Biochemist: A helical phenylalanine sits beside a valine and an arginine at this site on a DUF1289 domain-containing protein from Gammaproteobacteria.

The target: MADQSASKGSTGRRAEHFLRPKPRSTPCVGICSTSHGDYVCRGCKRFFNEVRDWQSFEPDQRELVLNRLAQLKRDSIQAVVNVGDAQVLCRQTEAFVPAEAAGDMALRIYEALGRCNGDYEGWGLQPPVDVRGFEDPIEVLKTIETFFYDASRNKFEQIYKIRPR

The starting 70-residue minibinder, our first parent: PSPLEEFKELLKGIDPDNVMSMVDKDGNYNALLLDPEDHEVQLEFEFSEDTSDEEIEEDIEIAREWIRQQ

Structural biologist: Structures and binding effects alike are computed, and would need experiments to confirm them. Mutations are always in the binder, and the residues they touch are the target's.

Biochemist: Tell me what K to E at position 12 and V to T at 23 do to affinity. K12 rests against H36, and V23 against C32.

Structural biologist: They leave predicted affinity about unchanged. E12 still meets H36, while T23 only grazes C32 and S33. The parent stays.

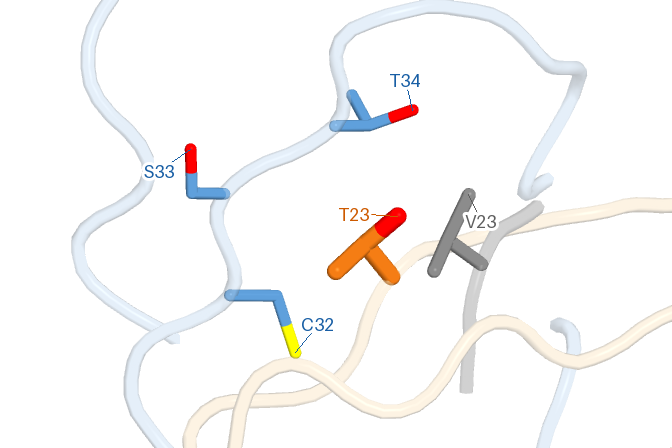
V to T at binder position 23 near target C32 and S33, with the old side chain gray, the new orange and the target blue. These views use one predicted model apiece and draw its polar contacts as dashes; a bond that most other predictions lack is treated as absent in the text.

Biochemist: Suppose we swap M to F at position 22, V to A at 41 and F to L at 47. M22 touches V29 and F48, V41 touches V51, and F47 has no steady partner. An upgrade?

Structural biologist: No, a large predicted downgrade, with no reliable placement on the target. Rigid phenylalanine may not fit where methionine bends, but any of the mutations could be responsible.

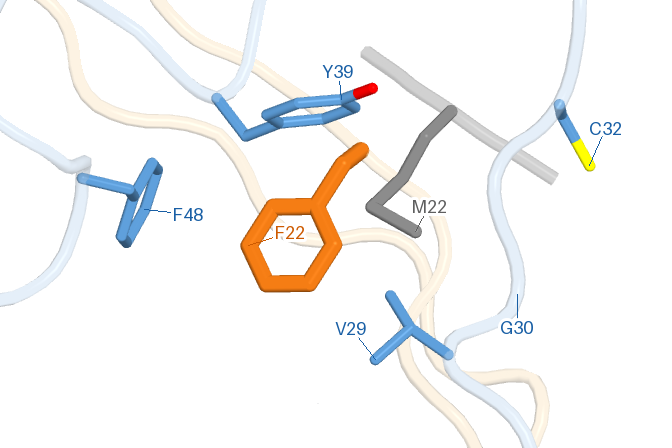
M to F at binder position 22, with target V29 and F48.

Biochemist: M20 nestles among Y39, V40, C41, F48 and V51; V23 meets C32; H39 touches C41 and G43, with a backbone hydrogen bond to R46. With M to Y at position 20, V to I at 23 and H to Y at 39, do we lose affinity?

Structural biologist: Yes, predicted affinity falls steeply, and the docking becomes uncertain. Tyrosine may be too bulky for the hollow around position 20.

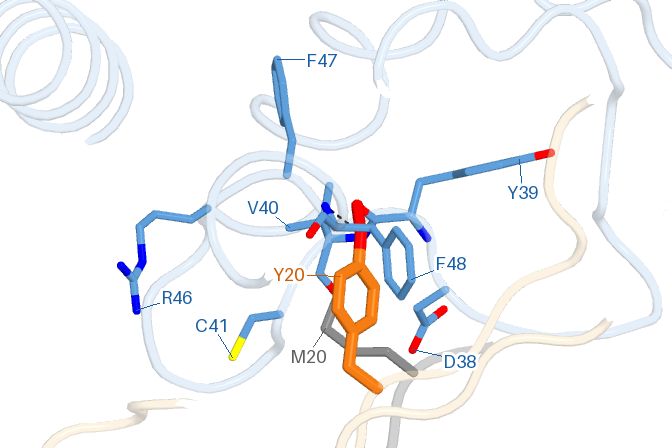
M to Y at binder position 20, with target Y39, V40, C41 and F48.

Biochemist: How is the favourability of binding affected by A to D at position 31, L to V at 32 and D to P at 59? L32 lies against F48, V51 and R52; A31 grazes F48, and D59 grazes G12.

Structural biologist: Computed favourability goes far down, leaving no dependable complex. Charge near F48, a shorter side chain and a helix-breaking proline are all suspects.

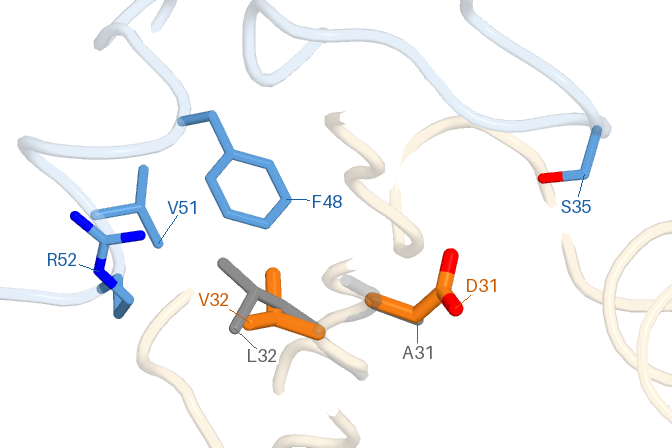
A to D at binder position 31 and L to V at 32, overlaid on the parent's pose by target F48, V51 and R52.

Biochemist: How would binding shift with N to I at position 30 and Q to D at 42? N30 touches F48; Q42 has no regular partner.

Structural biologist: It is predicted to strengthen greatly. I30 meets both F48 and R52, D42 skims F18, and the binder resettles, bringing its L34 against target V51. Isoleucine probably suits the aromatic ring and arginine's hydrocarbon stem better than an amide does, though the pair shares the credit. This becomes the parent.

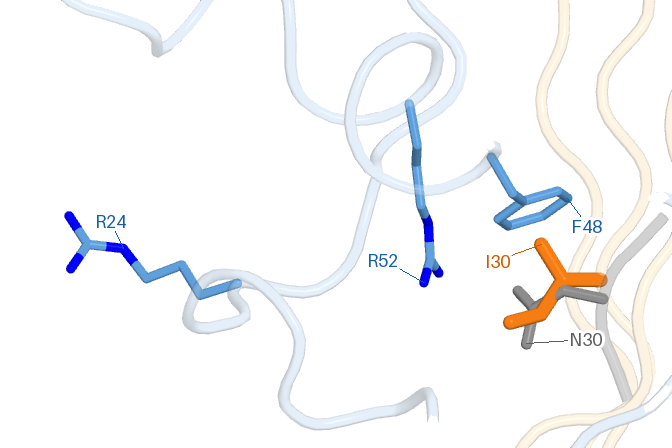
N to I at binder position 30, with target F48 and R52.

Biochemist: What do P to Q at position 16, E to I at 44 and Q to D at 69 do to affinity? P16 brushes R42, E44 salt-bridges R52, and Q69 has no steady contact.

Structural biologist: They leave it about level in the prediction. Q16 still brushes R42, and I44 leans on F18, perhaps offsetting the lost salt bridge. We keep the parent.

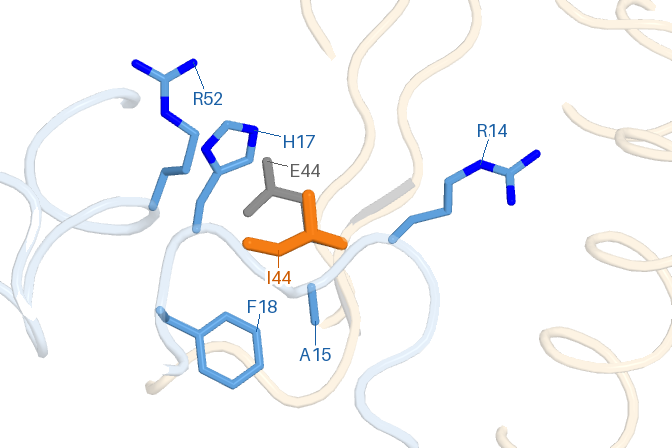
E to I at binder position 44 near target F18 and R52, with the parent overlaid on the new pose.

Biochemist: Would V to A at position 41 with Q to E at 69 be an upgrade? V41 sits against V51, and Q69 lacks a partner.

Structural biologist: No, a predicted downgrade. E69 gains a salt bridge to R14, but A41 hardly reaches V51, and binder L34 loses it too. Thinner cover over that valine probably costs more than the charge pair returns.

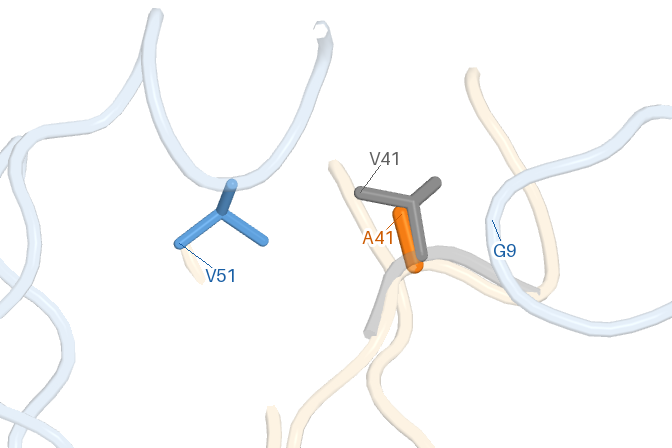
V to A at binder position 41 near target V51, with the parent overlaid on the new pose.

Biochemist: If we make P to Y at position 16, E to D at 46 and E to N at 65, do we lose affinity? P16 skims R42, E46 salt-bridges R52, and E65 has no steady contact.

Structural biologist: Yes, modelled affinity falls. Y16 spreads over H36, G37 and R42, but D46 loses the salt bridge, perhaps for lack of reach. Binder S21 also loses its backbone hydrogen bond to target D38.

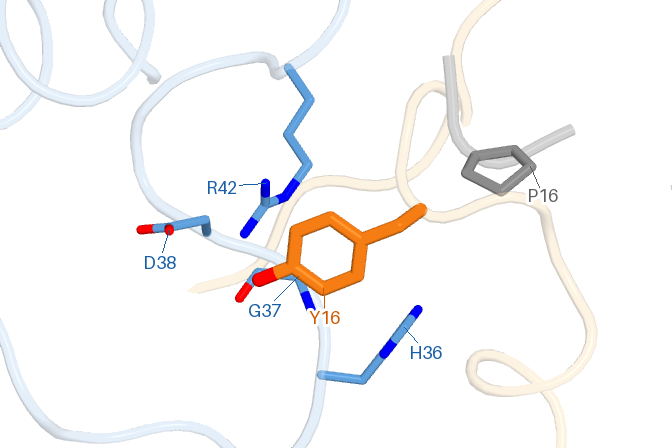
P to Y at binder position 16, with target H36, G37 and R42.

Biochemist: What happens to favourability with D to Q at position 35, E to Y at 44 and E to Q at 65? D35 grazes K8, E44 pairs with R52, and E65 is unpartnered.

Structural biologist: It goes down in the model. Y44 touches F18, F48 and R52 but cannot form a salt bridge, and Q35 brushes C41 and V51. Shedding negative charge may hurt against this arginine-rich surface.

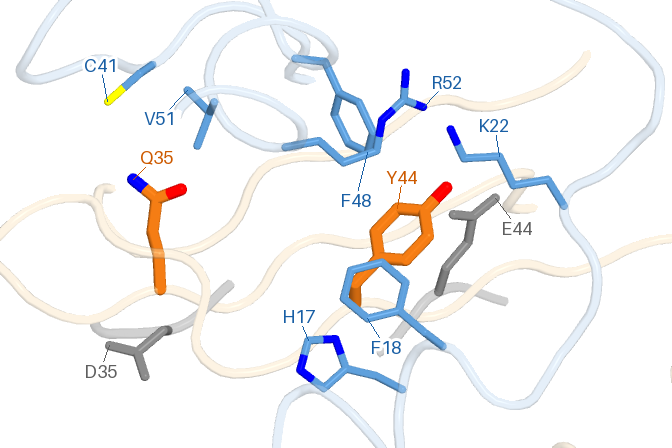
E to Y at binder position 44 and D to Q at 35, with target F18, C41, F48, V51 and R52.

Biochemist: How would binding shift with H to G at position 39 and D to P at 42? H39 contacts G43 and C44, with a backbone hydrogen bond to R46; D42 skims F18.

Structural biologist: It would probably not shift much. G39 only grazes R46, while P42 takes over V51 from binder V41, and binder E40 gains a salt bridge to target R62. The exchanges may cancel, and the parent stays.

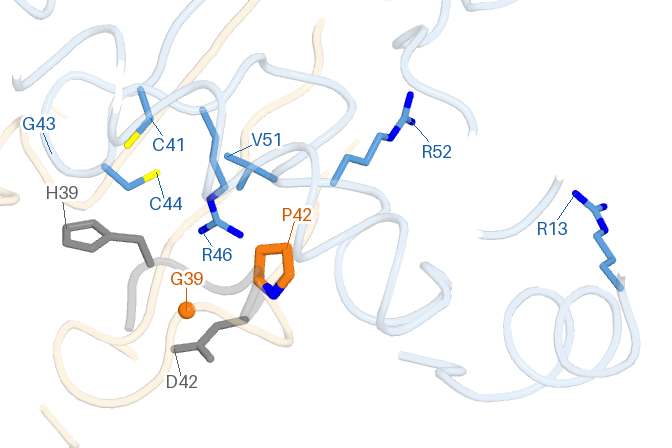
H to G at binder position 39 and D to P at 42, with target G43, C44, R46 and V51.

Biochemist: Tell me what I to A at position 30 and E to Q at 40 do. I30 covers F48 and R52; E40 salt-bridges R46, touches W54 and hydrogen-bonds to Q55.

Structural biologist: They lower predicted affinity sharply. A30 keeps only F48, Q40 just brushes Q55, and binder E44 and E46 both lose their salt bridges to target R52. Isoleucine may have helped position that arginine, though its mutation is not isolated.

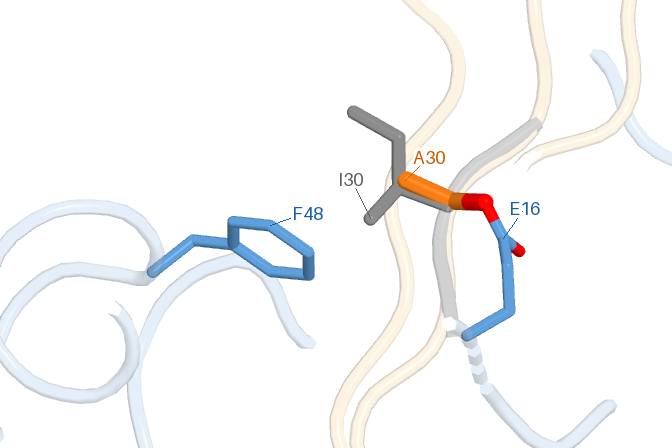
I to A at binder position 30 near target F48, with the parent overlaid on the new pose.

Biochemist: Suppose we take D to A at position 35, L to F at 43 and I to R at 62. D35 grazes K8, L43 grazes F18, and I62 has no steady partner. An upgrade?

Structural biologist: No, a severe predicted downgrade, without a trustworthy binding arrangement. Such faint contacts don't explain it; the binder's own fold may suffer.

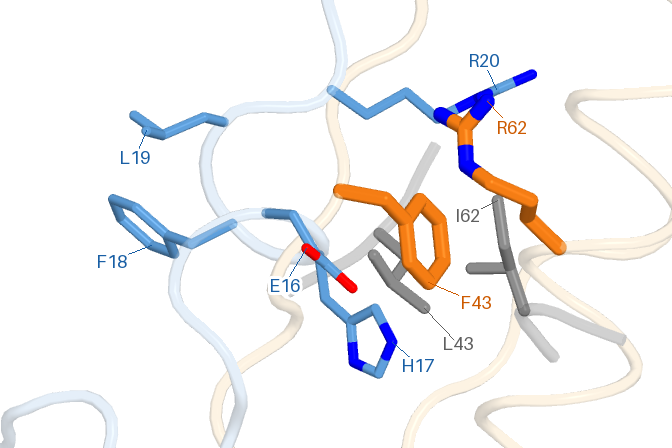
L to F at binder position 43 and I to R at 62, overlaid on the parent's pose near target H17 and F18.

Biochemist: Do we lose affinity with M to E at position 20, E to V at 40 and I to Y at 62? M20 contacts D38, V40, C41, F48 and V51; E40 holds R46, W54 and Q55; I62 is unpartnered.

Structural biologist: Yes, computed affinity drops heavily, and no convincing complex emerges. Burying a carboxylate in a largely nonpolar hollow beside D38 is a likely cause.

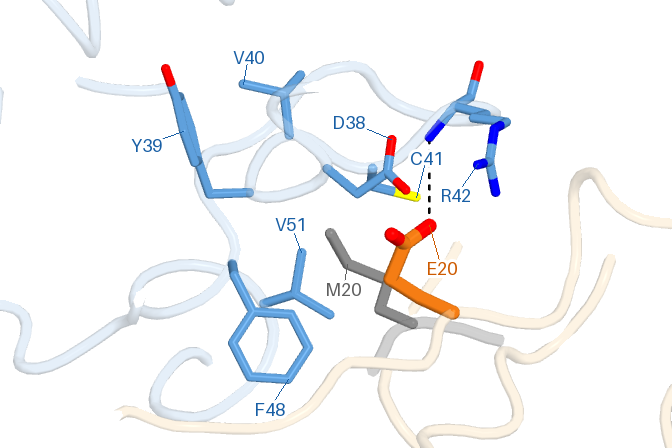
M to E at binder position 20, with target D38, V40, C41, F48 and V51.

Biochemist: How is favourability affected by L to Y at position 34 and E to D at 65? L34 rests on V51, and E65 has no regular contact.

Structural biologist: It goes far down in the prediction. Y34 reaches C41 as well as V51, but binder H39 leaves target G43 and C44. The larger ring may pry that loop away.

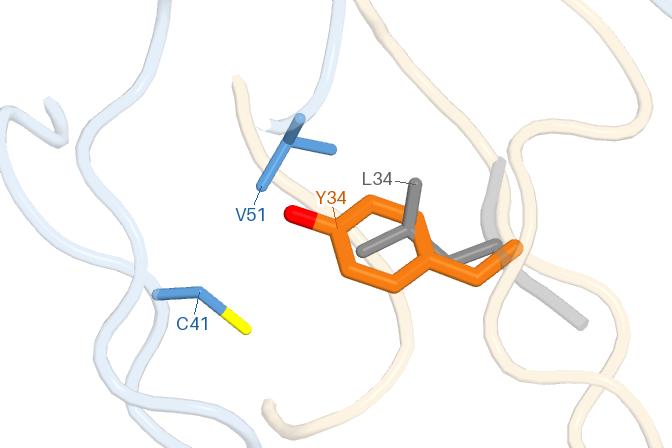
L to Y at binder position 34 near target C41 and V51, with the parent overlaid on the new pose.

Biochemist: How would binding shift with E to S at position 40, E to L at 44 and E to Q at 46? E40 salt-bridges R46; the others both salt-bridge R52.

Structural biologist: It would likely weaken greatly. S40 and Q46 have no steady partners, and L44 merely skims E16 and R52. Stripping these acids together probably leaves the arginines poorly compensated.

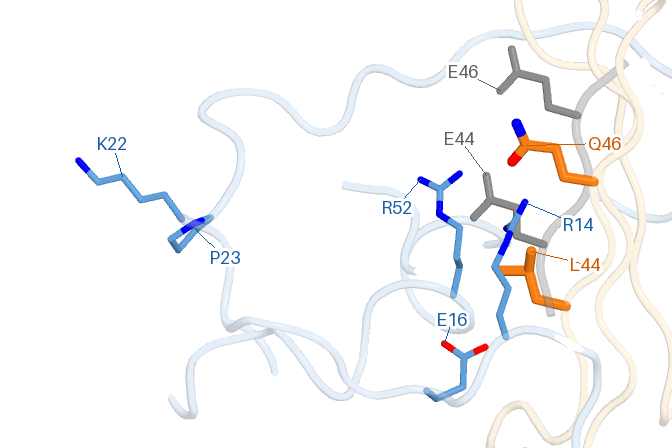
E to L at binder position 44 and E to Q at 46, with target E16 and R52.

Biochemist: What do E to A at position 40 and D to N at 59 do to affinity? E40 engages R46, W54 and Q55; D59 has no steady contact.

Structural biologist: They leave predicted affinity roughly unchanged, though neither new residue finds a partner. E40 therefore looks dispensable, which points to the accompanying mutations in the earlier designs that replaced it. The parent stays.

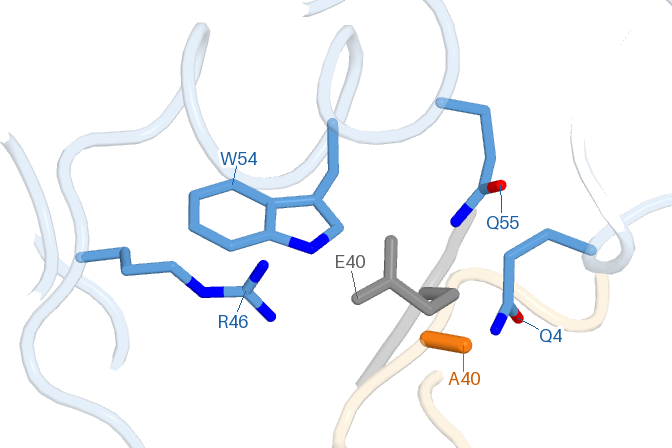
E to A at binder position 40, with target R46, W54 and Q55.

Biochemist: Would E to D at position 40, E to D at 44 and F to Y at 45 be an upgrade? E40 holds R46, W54 and Q55, E44 pairs with R52, and F45 is unpartnered.

Structural biologist: Yes, a predicted upgrade, and we carry it forward. D44 touches H17 and salt-bridges both R20 and R52, while D40 only brushes W54 and Y45 brushes R52. The shorter acid at 44 may fit better between the arginines, though no design isolates it.

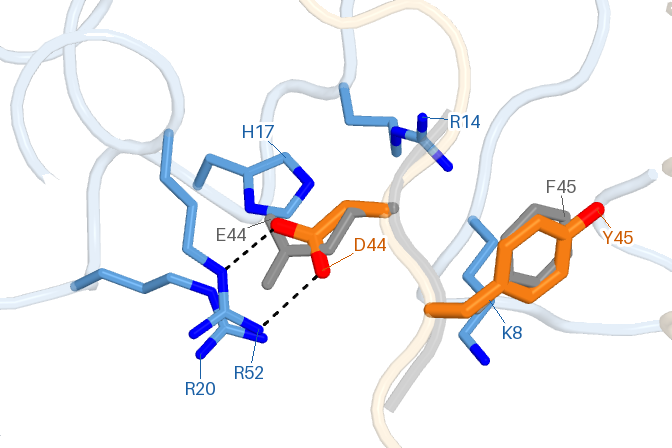
E to D at binder position 44 and F to Y at 45 near target H17, R20 and R52, with the parent overlaid on the new pose.

Biochemist: Which design is best overall?

Structural biologist: That one, predicted to bind far better than the start. It carries I30, D40, D42, D44 and Y45.

Its sequence: PSPLEEFKELLKGIDPDNVMSMVDKDGNYIALLLDPEDHDVDLDYEFSEDTSDEEIEEDIEIAREWIRQQ

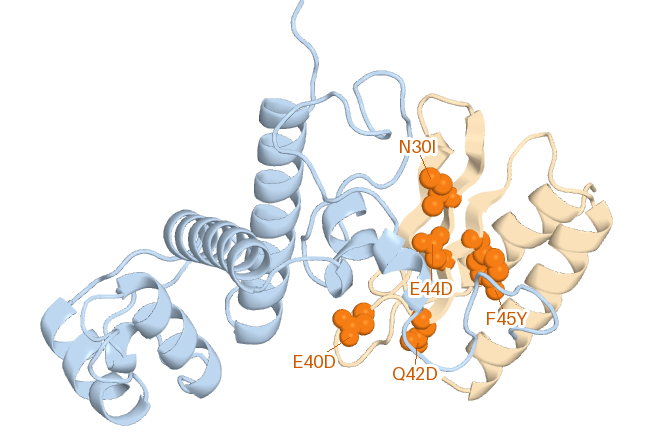
The final complex, with the target pale blue, the binder pale orange and the side chains changed from the start as orange spheres.

Biochemist: So what does this target want?

Structural biologist: The predictions favor nonpolar cover over target F48 and V51: flexible methionines at binder positions 20 and 22, and aliphatic I30, L32, L34 and V41. Binder S21, V23 and K25 add backbone hydrogen bonds to target D38, H36 and G30. Target R20 and R52 favor acids, with aspartate at binder position 44 and glutamate at 46, while binder position 40 looks tolerant.

Judging from mutations made in combination, avoid aromatic rings at binder positions 20, 22 and 34, charge at 20, smaller side chains at 30, 32 and 41, and removing the acids at 44 and 46 together.